The binder covers a mixed surface on its target: a patch of aromatic and aliphatic side chains, formed by loops, a strand and a helix, with charged and polar groups around it. The target is a ubiquitin-like protease family profile domain-containing protein from Cafeteria roenbergensis, possibly just one domain of it, and the binder is a helical minibinder of 75 residues. All structures and binding outcomes here are computed estimates, and none has been measured.

Target sequence: MSIYDFDTFWSKHPKTRGRCPRILEYDDVIRAKSIDSLFGKNNAIILFYPGKKIKNGLTGHYTCLIKIGDEYHYYDSYGDFIDKPKQYSGKQRNELYNEPGRRNSLIALLRKAQKEGAVIDYSHYKHQSDHPLVATCGRHCLTRCMRSDLTNDQYDGFITACAKKWKMDKDDAVSGIWNM

Starting binder: MENLSPAELREAFEEFLRIVRKHSPEFYEKAREAYEPYRQSEPEDRRFVFEQAIKAARSYFGELPPELARFLDSL

In silico complex, binder last:
Amino acid sequence: MSIYDFDTFWSKHPKTRGRCPRILEYDDVIRAKSIDSLFGKNNAIILFYPGKKIKNGLTGHYTCLIKIGDEYHYYDSYGDFIDKPKQYSGKQRNELYNEPGRRNSLIALLRKAQKEGAVIDYSHYKHQSDHPLVATCGRHCLTRCMRSDLTNDQYDGFITACAKKWKMDKDDAVSGIWNM
Amino acid sequence: MENLSPAELREAFEEFLRIVRKHSPEFYEKAREAYEPYRQSEPEDRRFVFEQAIKAARSYFGELPPELARFLDSL
Repeated sequence: MSIYDFDTFWSKHPKTRGRCPRILEYDDVIRAKSIDSLFGKNNAIILFYPGKKIKNGLTGHYTCLIKIGDEYHYYDSYGDFIDKPKQYSGKQRNELYNEPGRRNSLIALLRKAQKEGAVIDYSHYKHQSDHPLVATCGRHCLTRCMRSDLTNDQYDGFITACAKKWKMDKDDAVSGIWNM
Repeated sequence: MENLSPAELREAFEEFLRIVRKHSPEFYEKAREAYEPYRQSEPEDRRFVFEQAIKAARSYFGELPPELARFLDSL
């Protein structure tokens, strides 16, 4: 799922509202002065962790961040903790991310927001299967952003109910939502 | 737990993981895997990660096992 695909899917879906969430790369996190500067006018952003080039494109992973008032809700469809997805970016890029004196990180930005009074939450729920060819992380993020009114706990309830009602796993559920 | 030294913070998180493991090996494995990359991070980042792990445990268990609740109250 490419950045181009996000805007196309969002604009076509009958239940989405407003503009597609901002699609950012982790390099934008490193350069940001504050967590709020990443959001702009949106209450949701999608973060891309570029990986290695392969024969048919670029591997990588998507996560998202939802702002509800003074609360920031981090979502990774694998249920991995904040910043763990940097591992998808390979050794060389990770060395650049971690150089002294040139670093922000998503954790650092969120910790600063928390020090200023924000509530920070992350999703521990595993919604995406571990299969190496499952490329649903973008569709999981779009679905999470479409329900940006929900906390991570409430969203887990929502997507679990969808999967149960439709008699499919959560990967198939979000694929159906964004292939209509 | 804001008053814990870096050494005390490390010990507290290890004890947290030990107690969690007794009550849910499944959640333990997830928490351990999420935390491991941050083991060598600055104390402030490690404190933040620990706080988030505690919140995730509260969500996961609903009501904390008494042993875990007593431990967290002691911090």

The binder's second and third helices face target Phe81, Ile82, Ile107, Ile120 and Tyr122, with target Arg111 toward one end of the site and His124 toward the other. Each mutant carries one swap and is compared with the incumbent, the best design so far.

## Phe48Ile

Relative to the starting design, would Phe48Ile be expected to raise or lower binding?

Result: Lower it, most likely. Binder Phe48, on the third helix, nestles among target Ile82, Ile107, Arg111, Gln114 and Ile120. With isoleucine there, the binder cannot be placed reliably. Isoleucine is still hydrophobic, but it is shorter and branched near the backbone, so it probably cannot fill the space the ring occupies.

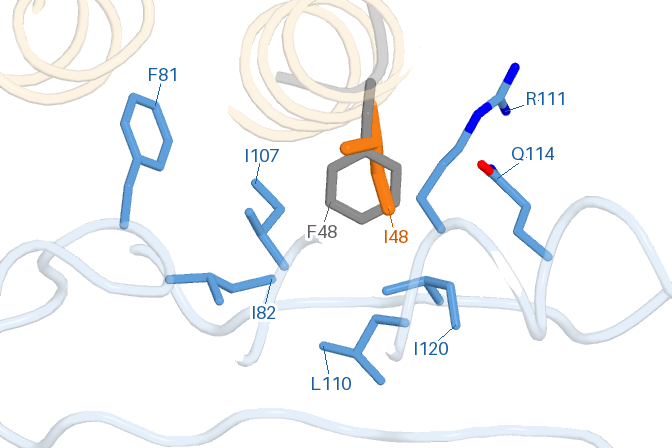
Phe48Ile, with the old side chain in gray, the new one in orange, and target residues including Ile82, Ile107 and Ile120 in blue. Throughout, dashed lines are the polar contacts of just the one model drawn; a bond that most other predictions lack is treated as absent in the text.

## Phe48Val

How is predicted binding affected by Phe48Val?

Result: Negatively, and by a large margin. The ring's packing against the target isoleucines gives way to an uncertain complex. Valine is smaller still than isoleucine, and the steeper decline suggests that this hollow needs volume as well as hydrophobicity.

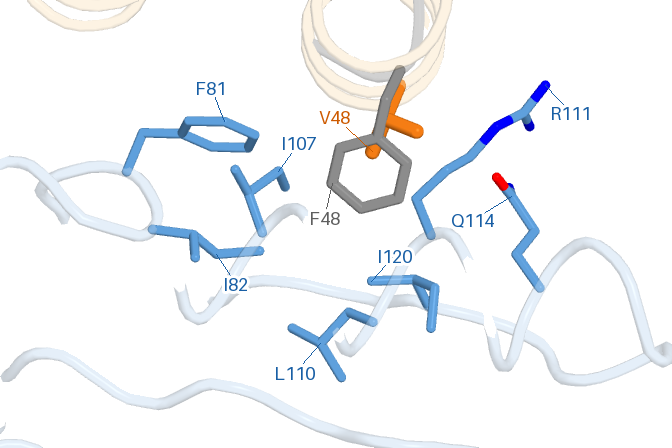
Phe48Val beside target Ile82, Ile107, Arg111 and Ile120.

## Lys55Glu

How does Lys55Glu look for binding?

Result: Poor; predicted binding deteriorates. Binder Lys55, on the third helix, hydrogen-bonds to the backbone of target Ile120, whereas the mutant has no dependable docked position. Glutamate cannot donate a hydrogen bond to a backbone carbonyl, and it may also be repelled by the neighboring target Asp121.

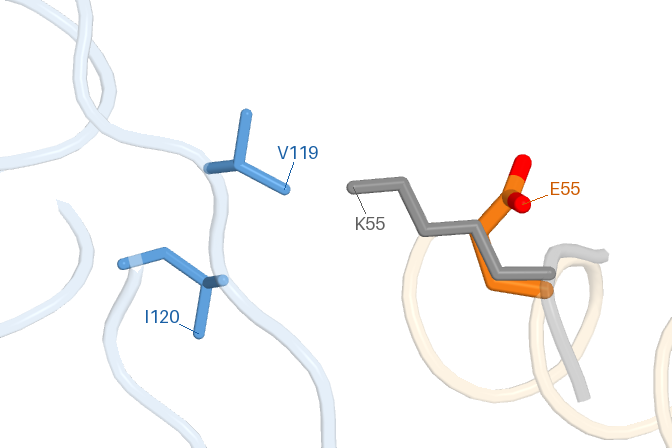
Lys55Glu with target Val119 and Ile120.

## Glu44Leu

Would trading the incumbent for the Glu44Leu mutant improve our hit against the target?

Result: No, it is a predicted setback. Binder Glu44, near the start of the third helix, lies against target Arg111 and forms a salt bridge with it. The mutant's placement is unclear. Leucine could offer packing but no charge, so the missing ion pair is a plausible cause.

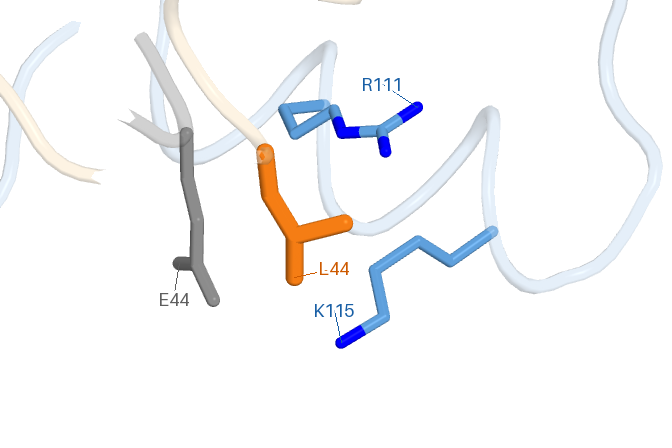
Glu44Leu with target Arg111 and Lys115.

## Glu44Trp

Weaker or stronger: the binder with Glu44Trp?

Result: Much weaker, by prediction. Again the partner for target Arg111 is removed, and no trustworthy arrangement emerges. Tryptophan can stack against arginine in other settings, but here its bulk may add a poor fit to the loss of charge.

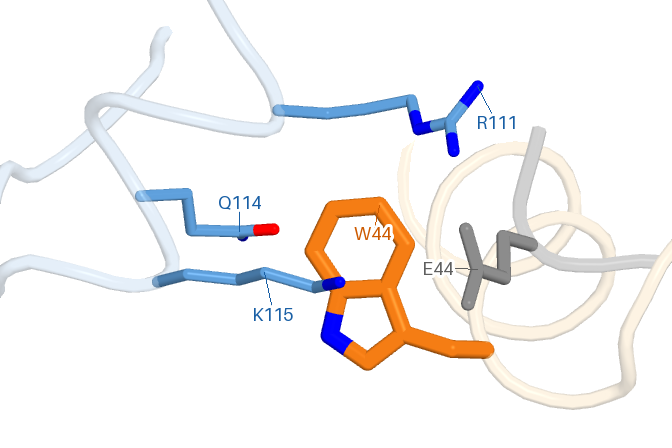
Glu44Trp with target Arg111, Gln114 and Lys115.

## Phe48Lys

Relative to the incumbent, would Phe48Lys be expected to raise or lower binding?

Result: Lower it sharply, most likely. Where phenylalanine packs into the target's hydrophobic hollow, lysine leaves the binding geometry unresolved. It has length but lacks the ring's broad face, and it would bring a positive charge among isoleucines and close to target Arg111.

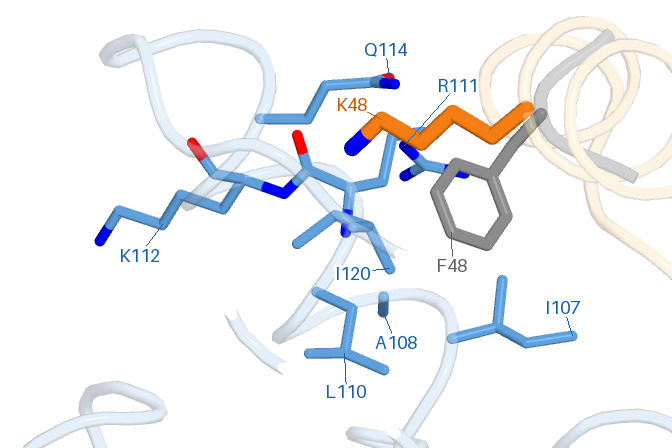
Phe48Lys, laid onto the earlier design's pose, with target Ile107, Leu110, Arg111 and Ile120.

## Gln52Arg

How is predicted binding affected by Gln52Arg?

Result: Very negatively. Binder Gln52, in the middle of the third helix, touches target Phe81, Ile120 and Tyr122 and hydrogen-bonds to the Ile120 backbone. The arginine mutant cannot be docked with confidence. A long, charged side chain is probably hard to accommodate among these largely nonpolar neighbors.

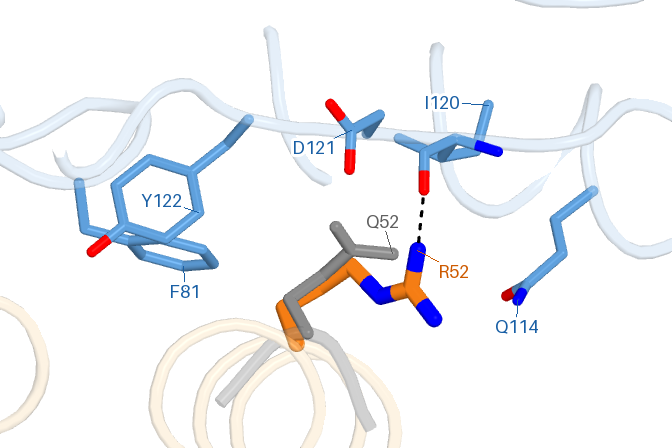
Gln52Arg with target Phe81, Ile120 and Tyr122.

## Glu44Gly

How does Glu44Gly look for binding?

Result: Poor; computed binding declines. Binder Gly44 reaches target Arg111 through a backbone hydrogen bond, but the salt bridge and side-chain packing are gone. Leucine, tryptophan and glycine differ greatly in size and all do worse, which points to the value of the acid in this design.

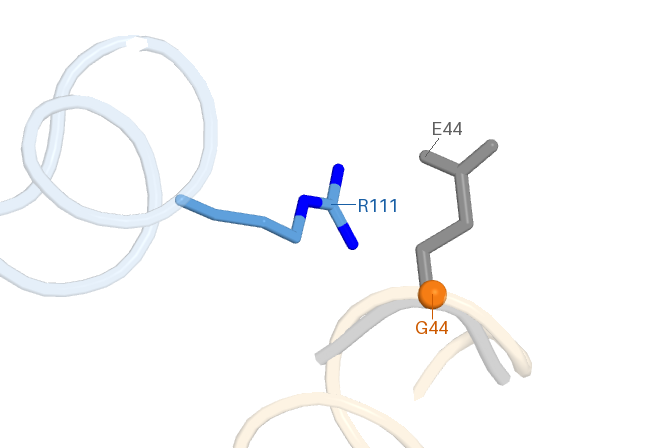
Glu44Gly with target Arg111.

## Gln52Val

Would trading the incumbent for the Gln52Val mutant improve our hit?

Result: Yes, it is a predicted improvement. Binder Val52 keeps the packing against target Phe81, Ile120 and Tyr122 while giving up the hydrogen bond to the backbone. Binder Lys55 also loses its bond to Ile120 and settles against target Val119 and Asp121, and binder Ala56 leaves target His124.

A compact nonpolar group seems to suit this spot better than glutamine or arginine, perhaps because burying a polar group costs more than its hydrogen bond repays. The Gln52Val mutant becomes the incumbent.

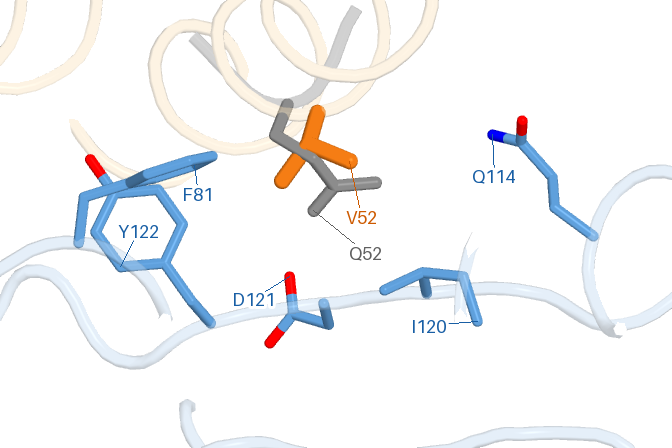
Gln52Val with target Phe81, Ile120 and Tyr122.

## Glu51Gln

Weaker or stronger: the binder with Glu51Gln?

Result: Neither; predicted binding is about the same. On the binder's third helix, acid and amide both hydrogen-bond to target Gln114, so the charge appears dispensable. Elsewhere, binder Lys30 shifts its hydrogen bond from the backbone of target Tyr78 to that of His124, and binder Tyr38 gains contact with target Phe81 and Ile82, with no clear net effect. The incumbent stays.

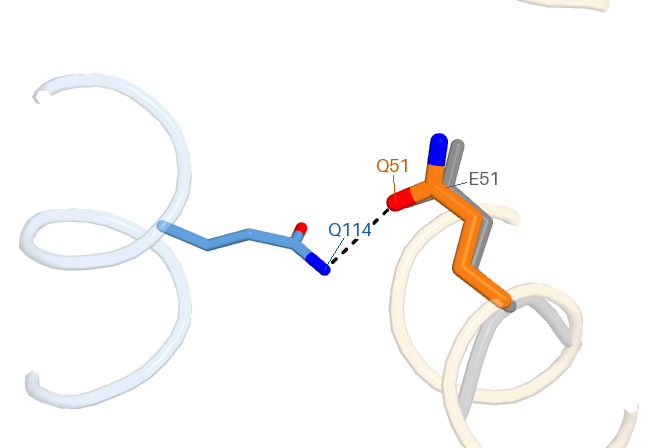
Glu51Gln with target Gln114.

## Tyr60Arg

Relative to the incumbent, would Tyr60Arg be expected to raise or lower binding?

Result: Lower it considerably, most likely. Binder Tyr60, late in the third helix, rests on target His124, and arginine does too, so the contacts do not explain the drop. One possibility is that a charged group is a poor replacement for the ring's nonpolar surface.

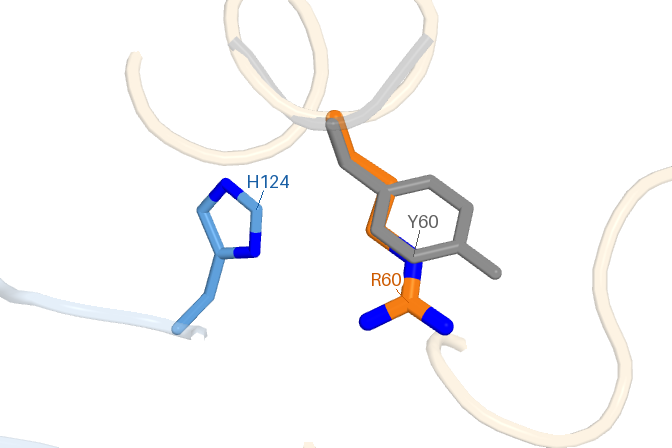
Tyr60Arg with target His124.

## Tyr60Leu

How is predicted binding affected by Tyr60Leu?

Result: Positively. Binder Leu60 still packs against target His124, while binder Ala56 regains that same histidine and binder Lys30 comes to rest on target Gly79. A smaller hydrophobic side chain may let the helices sit closer without introducing arginine's charge. Tyr60Leu joins Gln52Val in the incumbent.

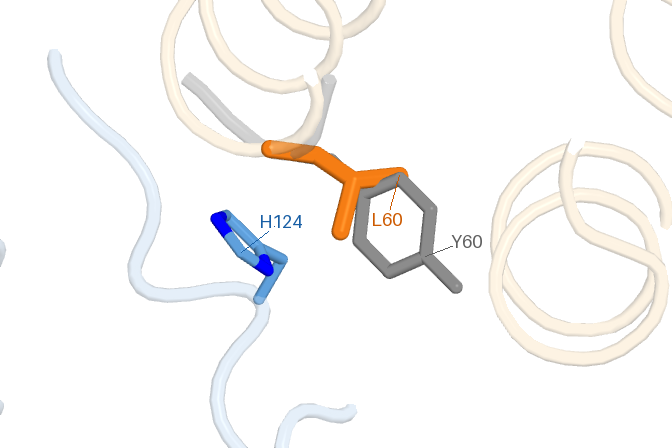
Tyr60Leu with target His124.

## Glu33Asn

How does Glu33Asn look for binding?

Result: Poor; modelled binding falls. Binder Glu33, on the second helix, has mixed surroundings: a salt bridge with target Lys84 and a like charge nearby in target Asp80. Asparagine removes both interactions and simply lies against Lys84, while binder Lys30 gains a hydrogen bond to the target His124 backbone. The lost attraction seems to outweigh the relieved repulsion.

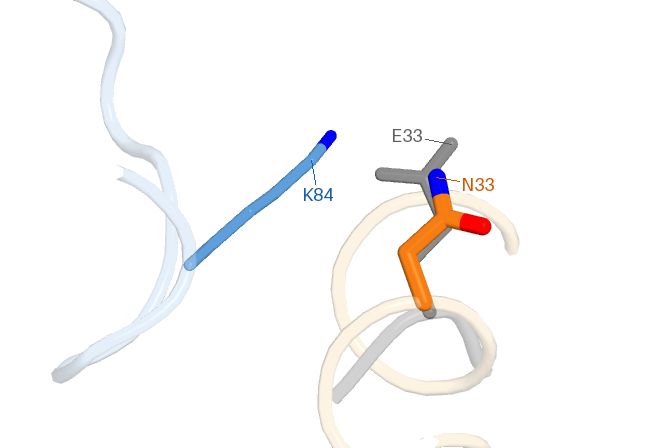
Glu33Asn with target Lys84.

## Glu33Lys

Would trading the incumbent for the Glu33Lys mutant improve our hit?

Result: No, it is predicted to be a major setback. Binder Lys33 packs against target Lys84, putting like charges where the salt bridge was. Binder Ala31 and Ala53 pick up target Phe81, but binder Lys55 loses both its contact with target Val119 and its salt bridge to Asp121. Reversing the charge costs more than neutralizing it, which suggests that Lys84 sets the preference here.

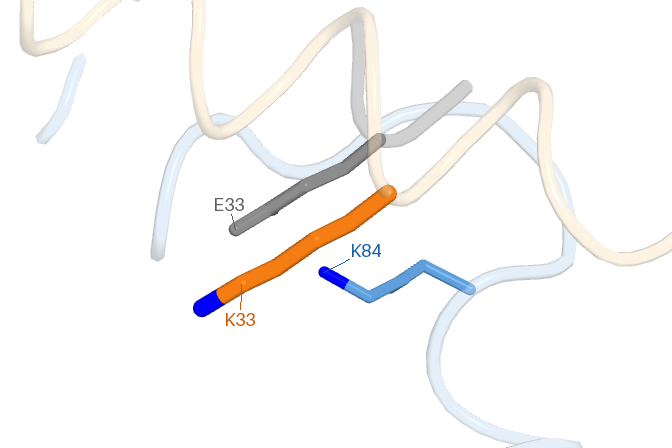
Glu33Lys with target Lys84.

## Ala34Phe

Weaker or stronger: the binder with Ala34Phe?

Result: Far weaker, according to the prediction. Binder Ala34, on the second helix, sits directly against target Phe81, and with phenylalanine no convincing complex is found. The methyl group probably fills the available room already, so a ring would push the two proteins apart.

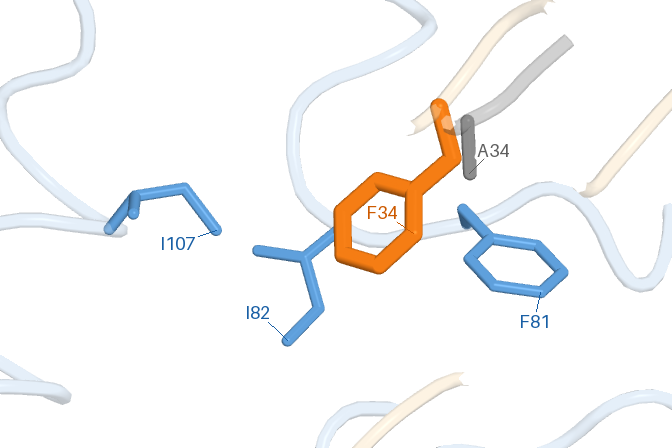
Ala34Phe with target Phe81, Ile82 and Ile107.

## Pro37Ile

Relative to the incumbent, would Pro37Ile be expected to raise or lower binding?

Result: Raise it substantially, most likely. Binder Pro37, on the second helix, has no consistent contact with the target. Isoleucine packs against target Phe81, Asp83, Lys84 and Ile107, and its backbone hydrogen-bonds to target Asn104. In the following binder loop, Ser41 bonds to Asn104 and Glu42 to the backbone of target Gly101, while binder Glu33 gains packing on Lys84.

Some packing is lost: binder Tyr38 on target Ile107, Glu44 on Arg111, and Val52 on Ile120. The gain probably comes from covering unused hydrophobic surface, and removing proline's backbone constraint may help the loop approach. This mutant becomes the incumbent.

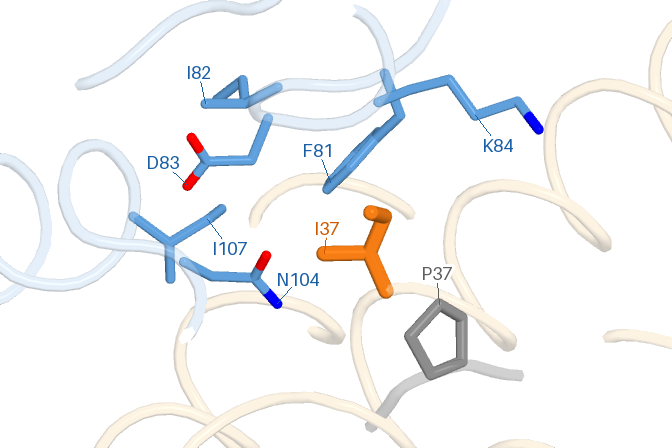
Pro37Ile with target Phe81, Asp83, Lys84, Asn104 and Ile107.

## The best design

The best design carries Pro37Ile, Gln52Val and Tyr60Leu. It is predicted to bind far better than the start, and its interface is modelled with confidence.

Final binder: MENLSPAELREAFEEFLRIVRKHSPEFYEKAREAYEIYRQSEPEDRRFVFEVAIKAARSLFGELPPELARFLDSL

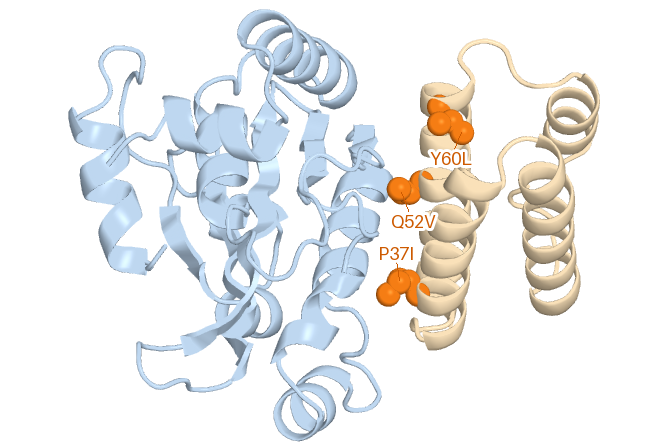
The final complex, with the target in pale blue, the binder in pale orange, and the side chains that differ from the start as orange spheres.

## What this target wants

The predictions favor a hydrophobic center with each side chain sized to its place. Binder position 48 wants phenylalanine's broad ring against target Ile107, Leu110 and Ile120. Around target Phe81, they favor isoleucine at binder position 37, valine at 52 and a small alanine at 34. At binder position 60, leucine is preferred against target His124.

At the rim, the predictions favor complementary charges: binder Lys55 opposite target Asp121, Glu33 near target Lys84, and Glu44 near target Arg111. The two acids were tested in earlier designs and no longer form salt bridges in the final model, where binder Asp45 pairs with Arg111 and Glu42 with target Arg103. Binder position 51 accepts either acid or amide for its hydrogen bond to target Gln114.

The swaps to avoid, on these predictions, are smaller side chains at binder position 48, bulk at 34 or 44, positive charge at 48, 52 or 60, removal of the acid at 33 or 44, and charge reversal at 33 or 55.